Editing a nanobody against a putative pterin-4-alpha-carbinolamine dehydratase

The target was a putative pterin-4-alpha-carbinolamine dehydratase from Cellvibrionales.

Target sequence: MASNLLNLDCNSDYSNSEKMDSETIATHLAQISGWKLVSSNNESRIVRTFSCQNFKKAIELASKIGAEADRQDHHPSILVEWGKCTVTWWTHALGGLHLNDFIMAKKSEKLALLDT

Starting nanobody, numbered sequentially along the chain: EVQLVESGGGLVQAGGSLGLSCSASGLDISFYSMGWYRQAPGKQREFVARINTVGYARYADTVKGRFTISRDNAKNTVYLQMNSLKPEDTAVYYCSSHNELRGSYWGQGTLVTVSS

This is the structural model for those sequences.
């Protein structure tokens, strides 16, 4: 299941989609590591802070995640601090979480691992 | 007010080629990720190709190597060149536009029929 997320591409056709319910979120959270479920403006989001060696490395990780976001046409918020890159995924069109968010979370993990 | 109008659909023999175009009015495609989706009778609409604002193109596995998406922002037009067509490519092809802040728009579709 976890390897399946890495092999998936995001789908921006939300015409027949609804935001995930709690059970579905829990199922997909089990497939990714170090992500927290949070709520902002009554919208579920998943967030992870990646530790980096310094500010330059945190910027580099953010850039790699940004490039993948452009390739997948699904974009996160990213906060860069000295030694930290905090990445938050959610689907604005749905006001919550979608499979795309978990796909991108898994891809973010891979990019962070390669960037160490 | 916003319109995406597909053209170029028709009947073509298997192995042949067909070029689709999508003319936009009421929006400037330079701010949008542009795409093509298709829907065969009795099936869900599926992703075919997308080209984002920086020119990165992505394709469904079933069309890679055979289809090419391109955009001409000056003409406010997106193209789909379809080569080596197969009967399973028969579908109504829809042009789409997507921007996370401005939303999504869809064309009415153009029918492509590939005969064996």
């Amino acid at each position: 299941m976890a390897s399946n997320l890495l092999n998936l591409d995001c789908n921006s056709d939300y015409s027949n989609s609804e935001k995930m319910d709690s059970e579905t979120i829990a199922t997909h959270l089990a497939q990714i590591s170090g992500w927290k479920l949070v709520s902002s403006n009554n919208e579920s989001r998943i967030v992870r802070t990646f530790s980096c060696q310094n500010f330059k490395k945190a910027i580099e990780l953010a850039s790699k995640i940004g490039a993948e976001a452009d390739r997948q046409d699904h974009h996160p918020s990213i906060l860069v601090e000295w030694g930290k890159c905090t990445v938050t995924w959610w689907t604005h069109a749905l006001g919550g979480l979608h499979l795309n968010d978990f796909i991108m979370a898994k891809k973010s993990e891979k990019l962070a691992l390669l960037d160490t | 007010e916003v319109q995406l109008v597909e053209s170029g659909g028709g009947l073509v023999q298997a192995g042949g080629s067909l070029g689709l175009s999508c003319s936009a009015s009421g929006l400037d495609i330079s701010f949008y990720s542009m795409g093509w989706y298709r829907q065969a009778p009795g099936k869900q609409r599926e992703f075919v190709a997308r080209i984002n604002t920086v020119g990165y193109a992505r394709y469904a596995d079933t069309v890679k190597g055979r289809f090419t998406i391109s955009r001409d922002n000056a003409k406010n037009t997106v193209y789909l060149q379809m080569n080596s067509l197969k009967p399973e490519d028969t579908a109504v092809y829809y042009c789409s536009s997507h921007n996370e802040l401005r939303g999504s728009y869809w064309g009415q579709g153009t029918l492509v029929t590939v005969s064996s």

Every structure and binding effect described here was computed, and none was measured.

The first variant combined S33P, R58N and E100G. The binder's S33, in CDR1, had hydrogen-bonded to target D73. R58, in CDR2, had made a salt bridge to target D9 and a hydrogen bond to the C10 backbone, while E100, in CDR3, had hydrogen-bonded to target H75. Together the edits were predicted to reduce affinity, and the starting design remained the running best. The variant could not be placed reliably on the target. Lost polar contacts may have been responsible, but no single edit could be blamed.

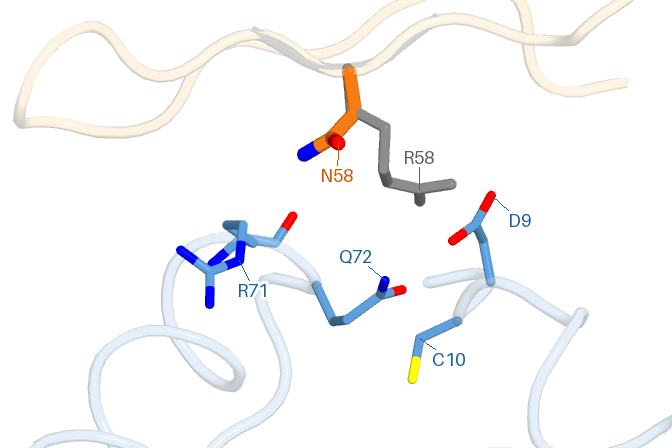
R58N near target D9, C10, R71 and Q72, laid onto the earlier pose, with the old side chain gray, the new one orange and target residues blue. The close-ups each come from a single predicted structure, whose polar contacts are dashed; only those that persist from model to model count as bonds in the text.

S33F alone replaced the small hydroxyl group that bonded to target D73 with an aromatic ring. This variant was predicted to bind worse and was dropped. Its position on the target was uncertain. Phenylalanine cannot donate that hydrogen bond, and its bulk probably fitted poorly beside the aspartate.

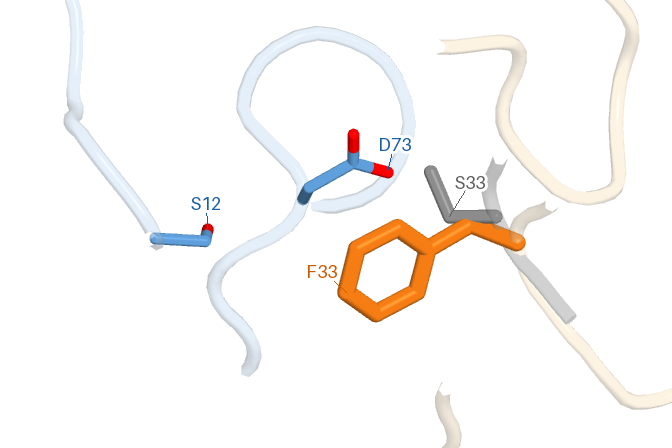
S33F with target S12 and D73.

S33P was next combined with R50T and E100R. Besides the S33 bond to target D73 and the E100 bonds to H75, this involved R50 in CDR2, which had formed a salt bridge with D73 and hydrogen-bonded to the Q72 backbone. In the predictions, the variant looked like a worse binder than the running best. No dependable pose emerged. Changing both partners of D73 at once was a plausible, though unproven, cause.

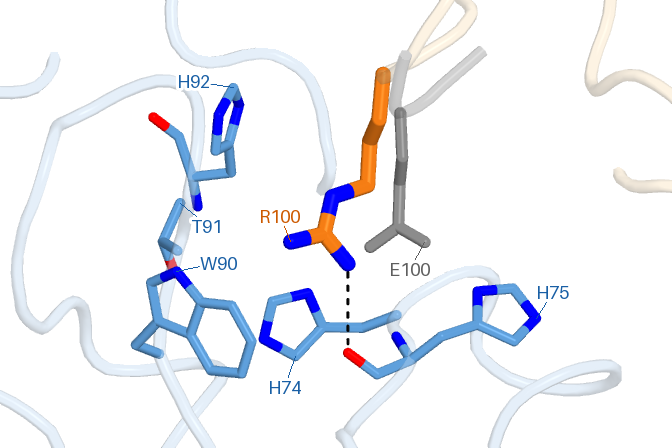
E100R with target H74, H75, W90, T91 and H92.

R50Y, N52M and R58L all lay in CDR2. R50 had paired with target D73, N52 had hydrogen-bonded to the D70 backbone, and R58 had paired with D9. With these edits in place, predicted binding was weaker than for the running best. The arrangement of the complex was unresolved. Trading so much polar character for hydrophobic bulk may have suited this acidic surface poorly.

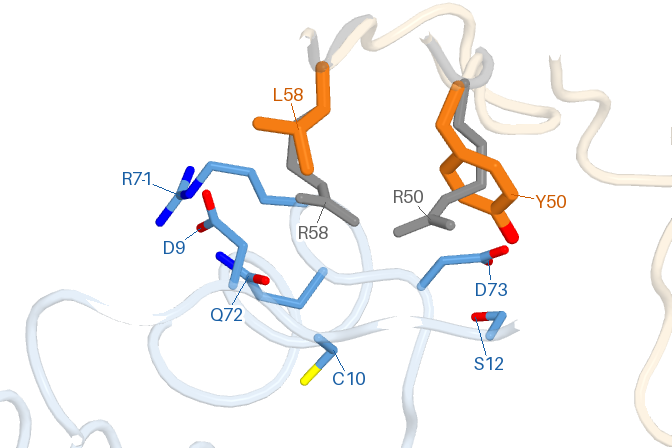
R58L and R50Y, laid onto the earlier pose, with target D9, C10, S12, R71, Q72 and D73.

N52R, R58H and E100Q changed the residues that had met target D70, D9 and H75, respectively. The binder bearing them was expected to engage the target less tightly than the running best. It had no trustworthy pose to explain why, although the result suggested that simply keeping these positions polar was insufficient.

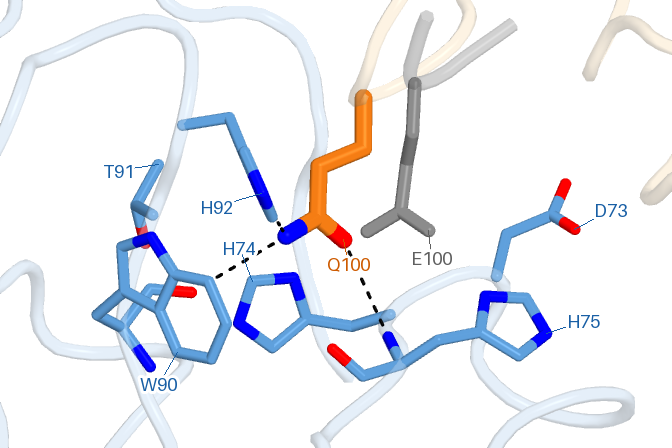
E100Q with target D73, H74, H75, W90, T91 and H92.

Another variant carried S33T, Y56W and E100I. S33 and E100 had bonded to target D73 and H75, and Y56 in CDR2 had rested against R71, in a target helix. The prediction flagged it as probably looser than the running best. Its placement was unclear. Threonine adds a branch, tryptophan enlarges the ring and isoleucine removes a charge, and any of these could have contributed.

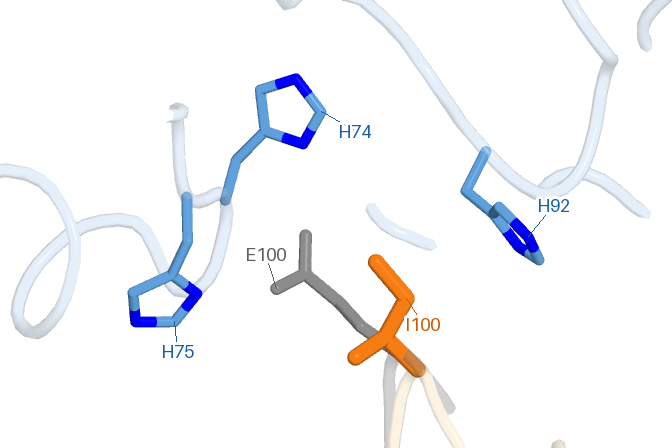
E100I, laid onto the earlier pose, with target H74, H75 and H92.

H98L changed a CDR3 histidine that had lain against target S12. It was predicted to be affinity-neutral and was not kept. L98 made no lasting contact. The binder's framework R45 lost its links to target D13 and S15, and E100 lost its bond to the H75 backbone, while Y56 gained contact with D70. The histidine therefore seemed dispensable.

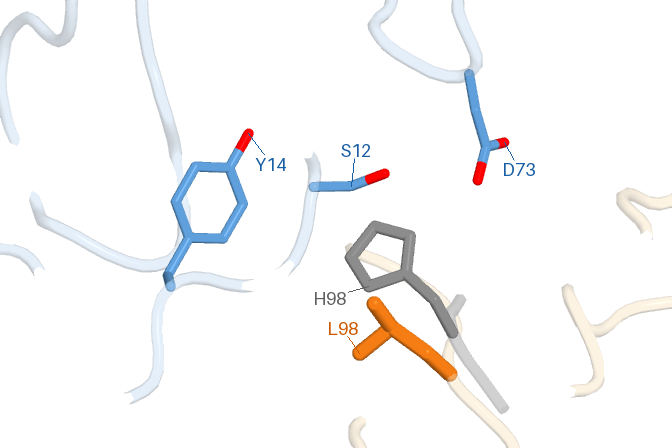
H98L with target S12, Y14 and D73.

S33G removed the side chain that had hydrogen-bonded to target D73. The variant was predicted to bind about as well, leaving the running best unchanged. G33 had no persistent contact, and the pose shifted: the binder's Y56 reached target D70, while Y37 lost D13 and R45 lost D13 and S15. Set beside S33F, this suggested that fit at position 33 mattered more than the hydrogen bond.

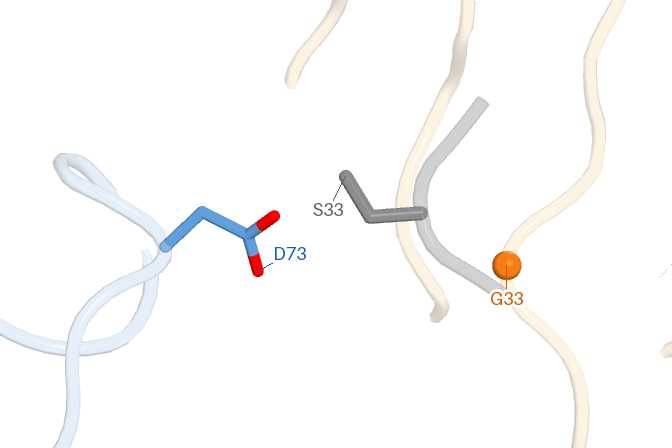
S33G with target D73.

S33Y put a hydroxyl on a large ring where serine had bonded to target D73. Computationally, it looked like a worse binder than the running best. No convincing complex was obtained. Having a hydroxyl did not rescue the aromatic side chain, which supported the idea that room here was limited.

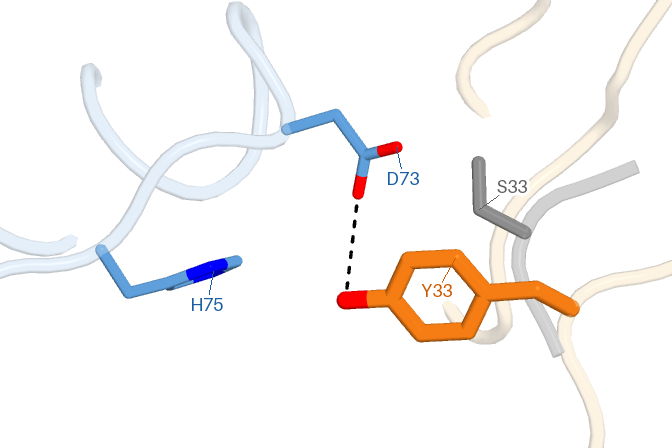
S33Y with target D73 and H75.

R58G, H98T and E100K replaced the binder's partners for target D9 and C10, for S12, and for H75. With them in place, predicted binding was about the same as for the running best, and they were not retained. G58 and T98 made no sustained contacts, and K100 only grazed H75. The pose moved, bringing Y56 against target D70 but parting S33 from D73 and breaking the Y37 contact and R45 salt bridge with D13. The contacts did not explain why so many losses were tolerated.

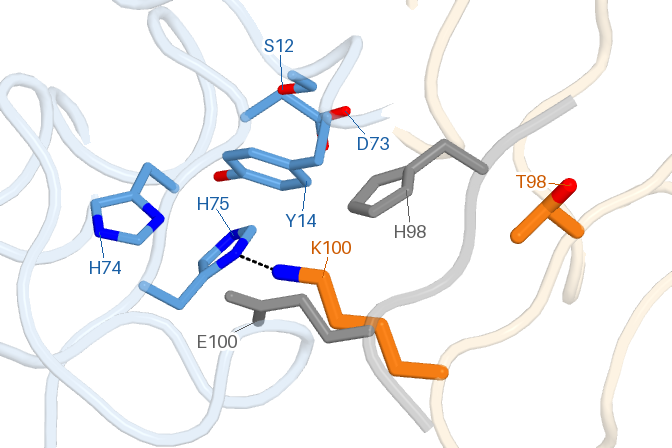
E100K and H98T with target S12, Y14, D73, H74 and H75.

E100T alone replaced the glutamate that had bonded to the side chain and backbone of target H75. This binder was predicted to engage the target less tightly than the running best, and its pose was undetermined. A short, branched threonine may have been unable to reach the histidine loop. Lost negative charge was an incomplete explanation, since lysine had been tolerated in a shifted pose.

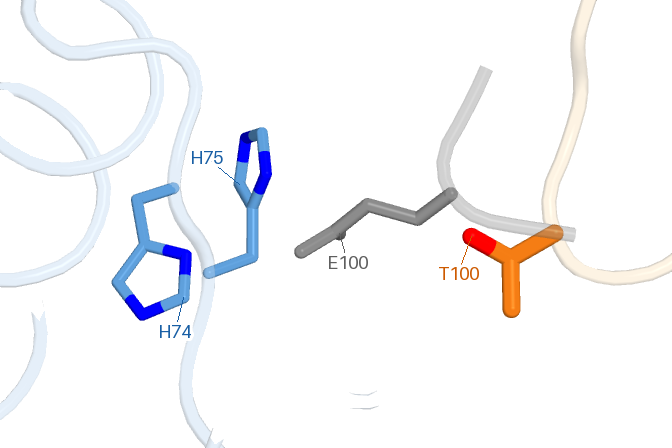
E100T with target H74 and H75.

D28T, N52T and H98V came together. D28 in CDR1 had made no regular contact, N52 had bonded to the backbone of target D70, and H98 had touched S12. The variant was flagged as probably indistinguishable from the running best in predicted binding and was set aside. T28 stayed clear of the target, T52 brushed D70 and R71, and V98 still lay against S12. The N52 hydrogen bond apparently was not essential.

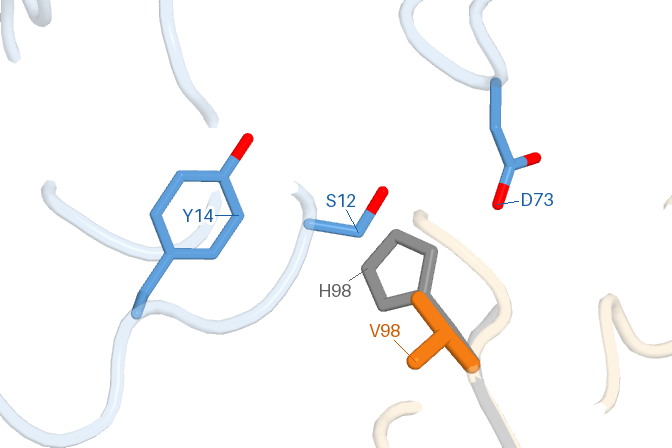
H98V with target S12, Y14 and D73.

S33P was then tried by itself, again removing the bond to target D73. It was predicted to reduce affinity, and no reliable pose was found. Because glycine had been tolerated, proline's rigid ring and missing backbone NH were likelier causes than the lost hydroxyl. This edit might also have sufficed to harm the earlier combinations containing it.

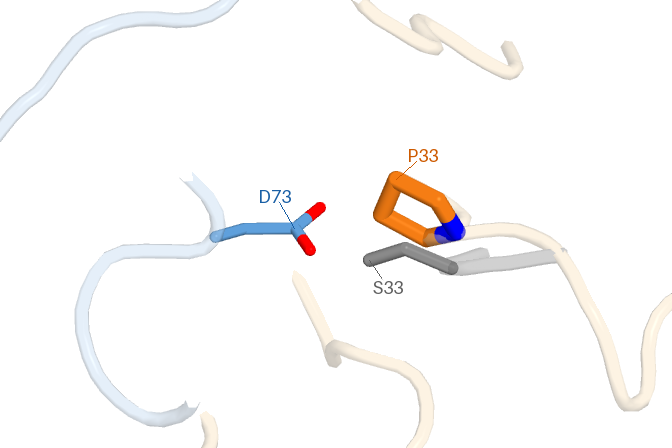
S33P with target D73.

N52T was combined with E100D and L101Y. N52 had bonded to the backbone of target D70 and E100 to H75, while L101 in CDR3 had made no consistent contact. The variant was predicted to bind better and became the running best, carrying all three edits forward. D100 lay against target H74 and hydrogen-bonded to it, while keeping a bond to the H75 backbone. Y101 lightly touched H75, P76 and W90, T52 skimmed D70 and R71, and S33 settled against D73. The shorter acid may have matched the histidine loop better, though no variant isolated its contribution.

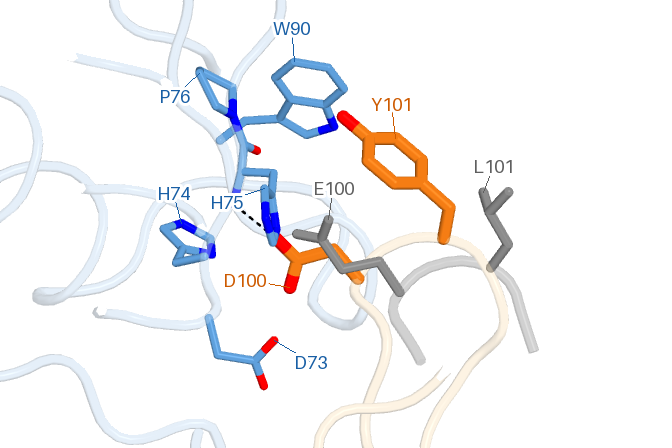
E100D and L101Y with target D73, H74, H75, P76 and W90.

On that background came T52S, R58Q and D100Y. T52 had skimmed target D70 and R71, R58 had engaged D9, C10 and now Q72, and D100 had bonded to H74 and H75. In the predictions this looked like a far worse binder than the running best, and it was discarded. It could not be positioned with any certainty. Losing the D9 salt bridge while putting a bulky ring at the histidine loop was one possible cause.

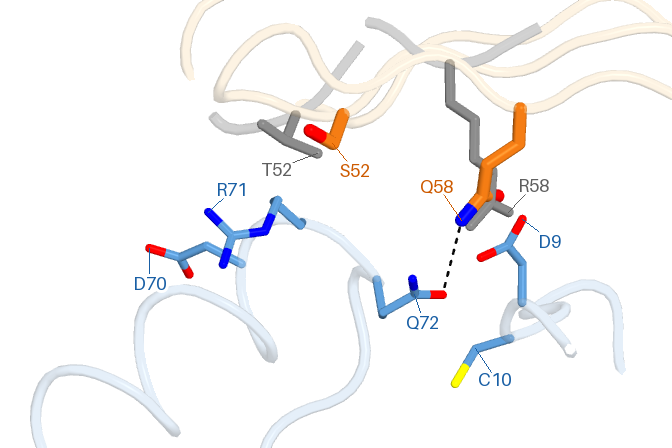
R58Q and T52S with target D9, C10, D70, R71 and Q72.

A57I enlarged a CDR2 residue that had made no stable contact with the target. With it in place, predicted binding was far stronger, and the variant became the running best. I57 itself still had no steady contact. Nearby, R50 gained a hydrogen bond to the backbone of target R71 and Y56 met D70, while S33 lost its close packing with D73 and R58 its bond to Q72. Isoleucine favors extended backbones and may have steadied CDR2, but the contacts alone did not account for so large a gain.

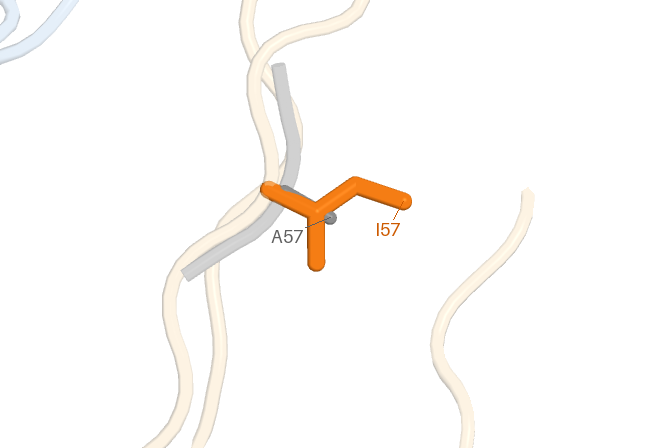
A57I, with no target residue close enough to be drawn.

R50Y replaced an arginine that now bonded to the backbone of target R71 and lay against D73. The binder bearing it was expected to engage the target as tightly as the running best, and the edit was not adopted. Y50 hydrogen-bonded to the R71 and Q72 backbones and still rested on D73, although Y56 lost D70. Reach and hydrogen bonding seemed to matter more here than positive charge.

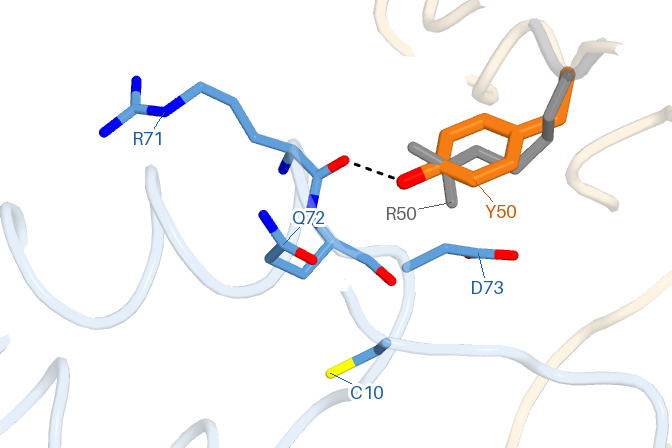
R50Y with target C10, R71, Q72 and D73.

The best design overall carried N52T, A57I, E100D and L101Y. It was predicted to bind far better than the start, with a confidently modelled interface.

Final sequence: EVQLVESGGGLVQAGGSLGLSCSASGLDISFYSMGWYRQAPGKQREFVARITTVGYIRYADTVKGRFTISRDNAKNTVYLQMNSLKPEDTAVYYCSSHNDYRGSYWGQGTLVTVSS

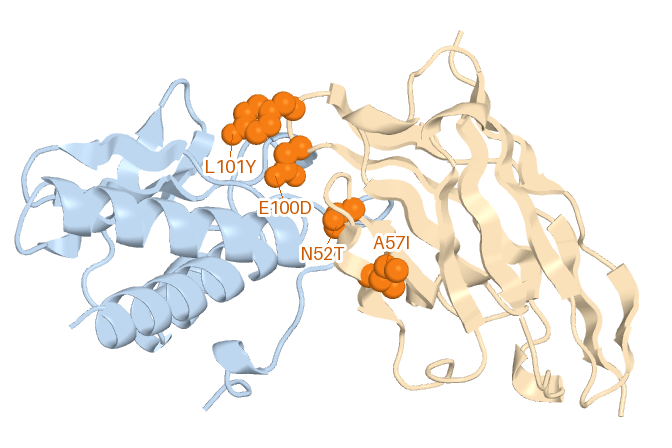
The whole final complex, with the target pale blue, the binder pale orange and side chains that differ from the start as orange spheres.

The predictions favored a binder that spanned the target's D9 to S15 loop and its D70 to H75 stretch. At the first, the final model had binder R58 paired with D9, R45 paired with D13, Y37 and W106 against D13, and H98 against S12 and Y14. At the second, S33 and R50 met D73, V54 and Y56 met the helix at D70 and R71, and D100 bonded to H74 and H75, with Y101 against nearby H92.

The favored side chains were a small serine or glycine at 33, a long hydrogen-bonding arginine or tyrosine at 50, and isoleucine at 57. Aspartate at 100 was favored in company with T52 and Y101. Position 98 was permissive. Arginine at 58 suited the acidic D9, although one combination managed without it. The predictions argued against aromatic residues or proline at 33 and threonine at 100, and usually against replacing several polar contacts at once.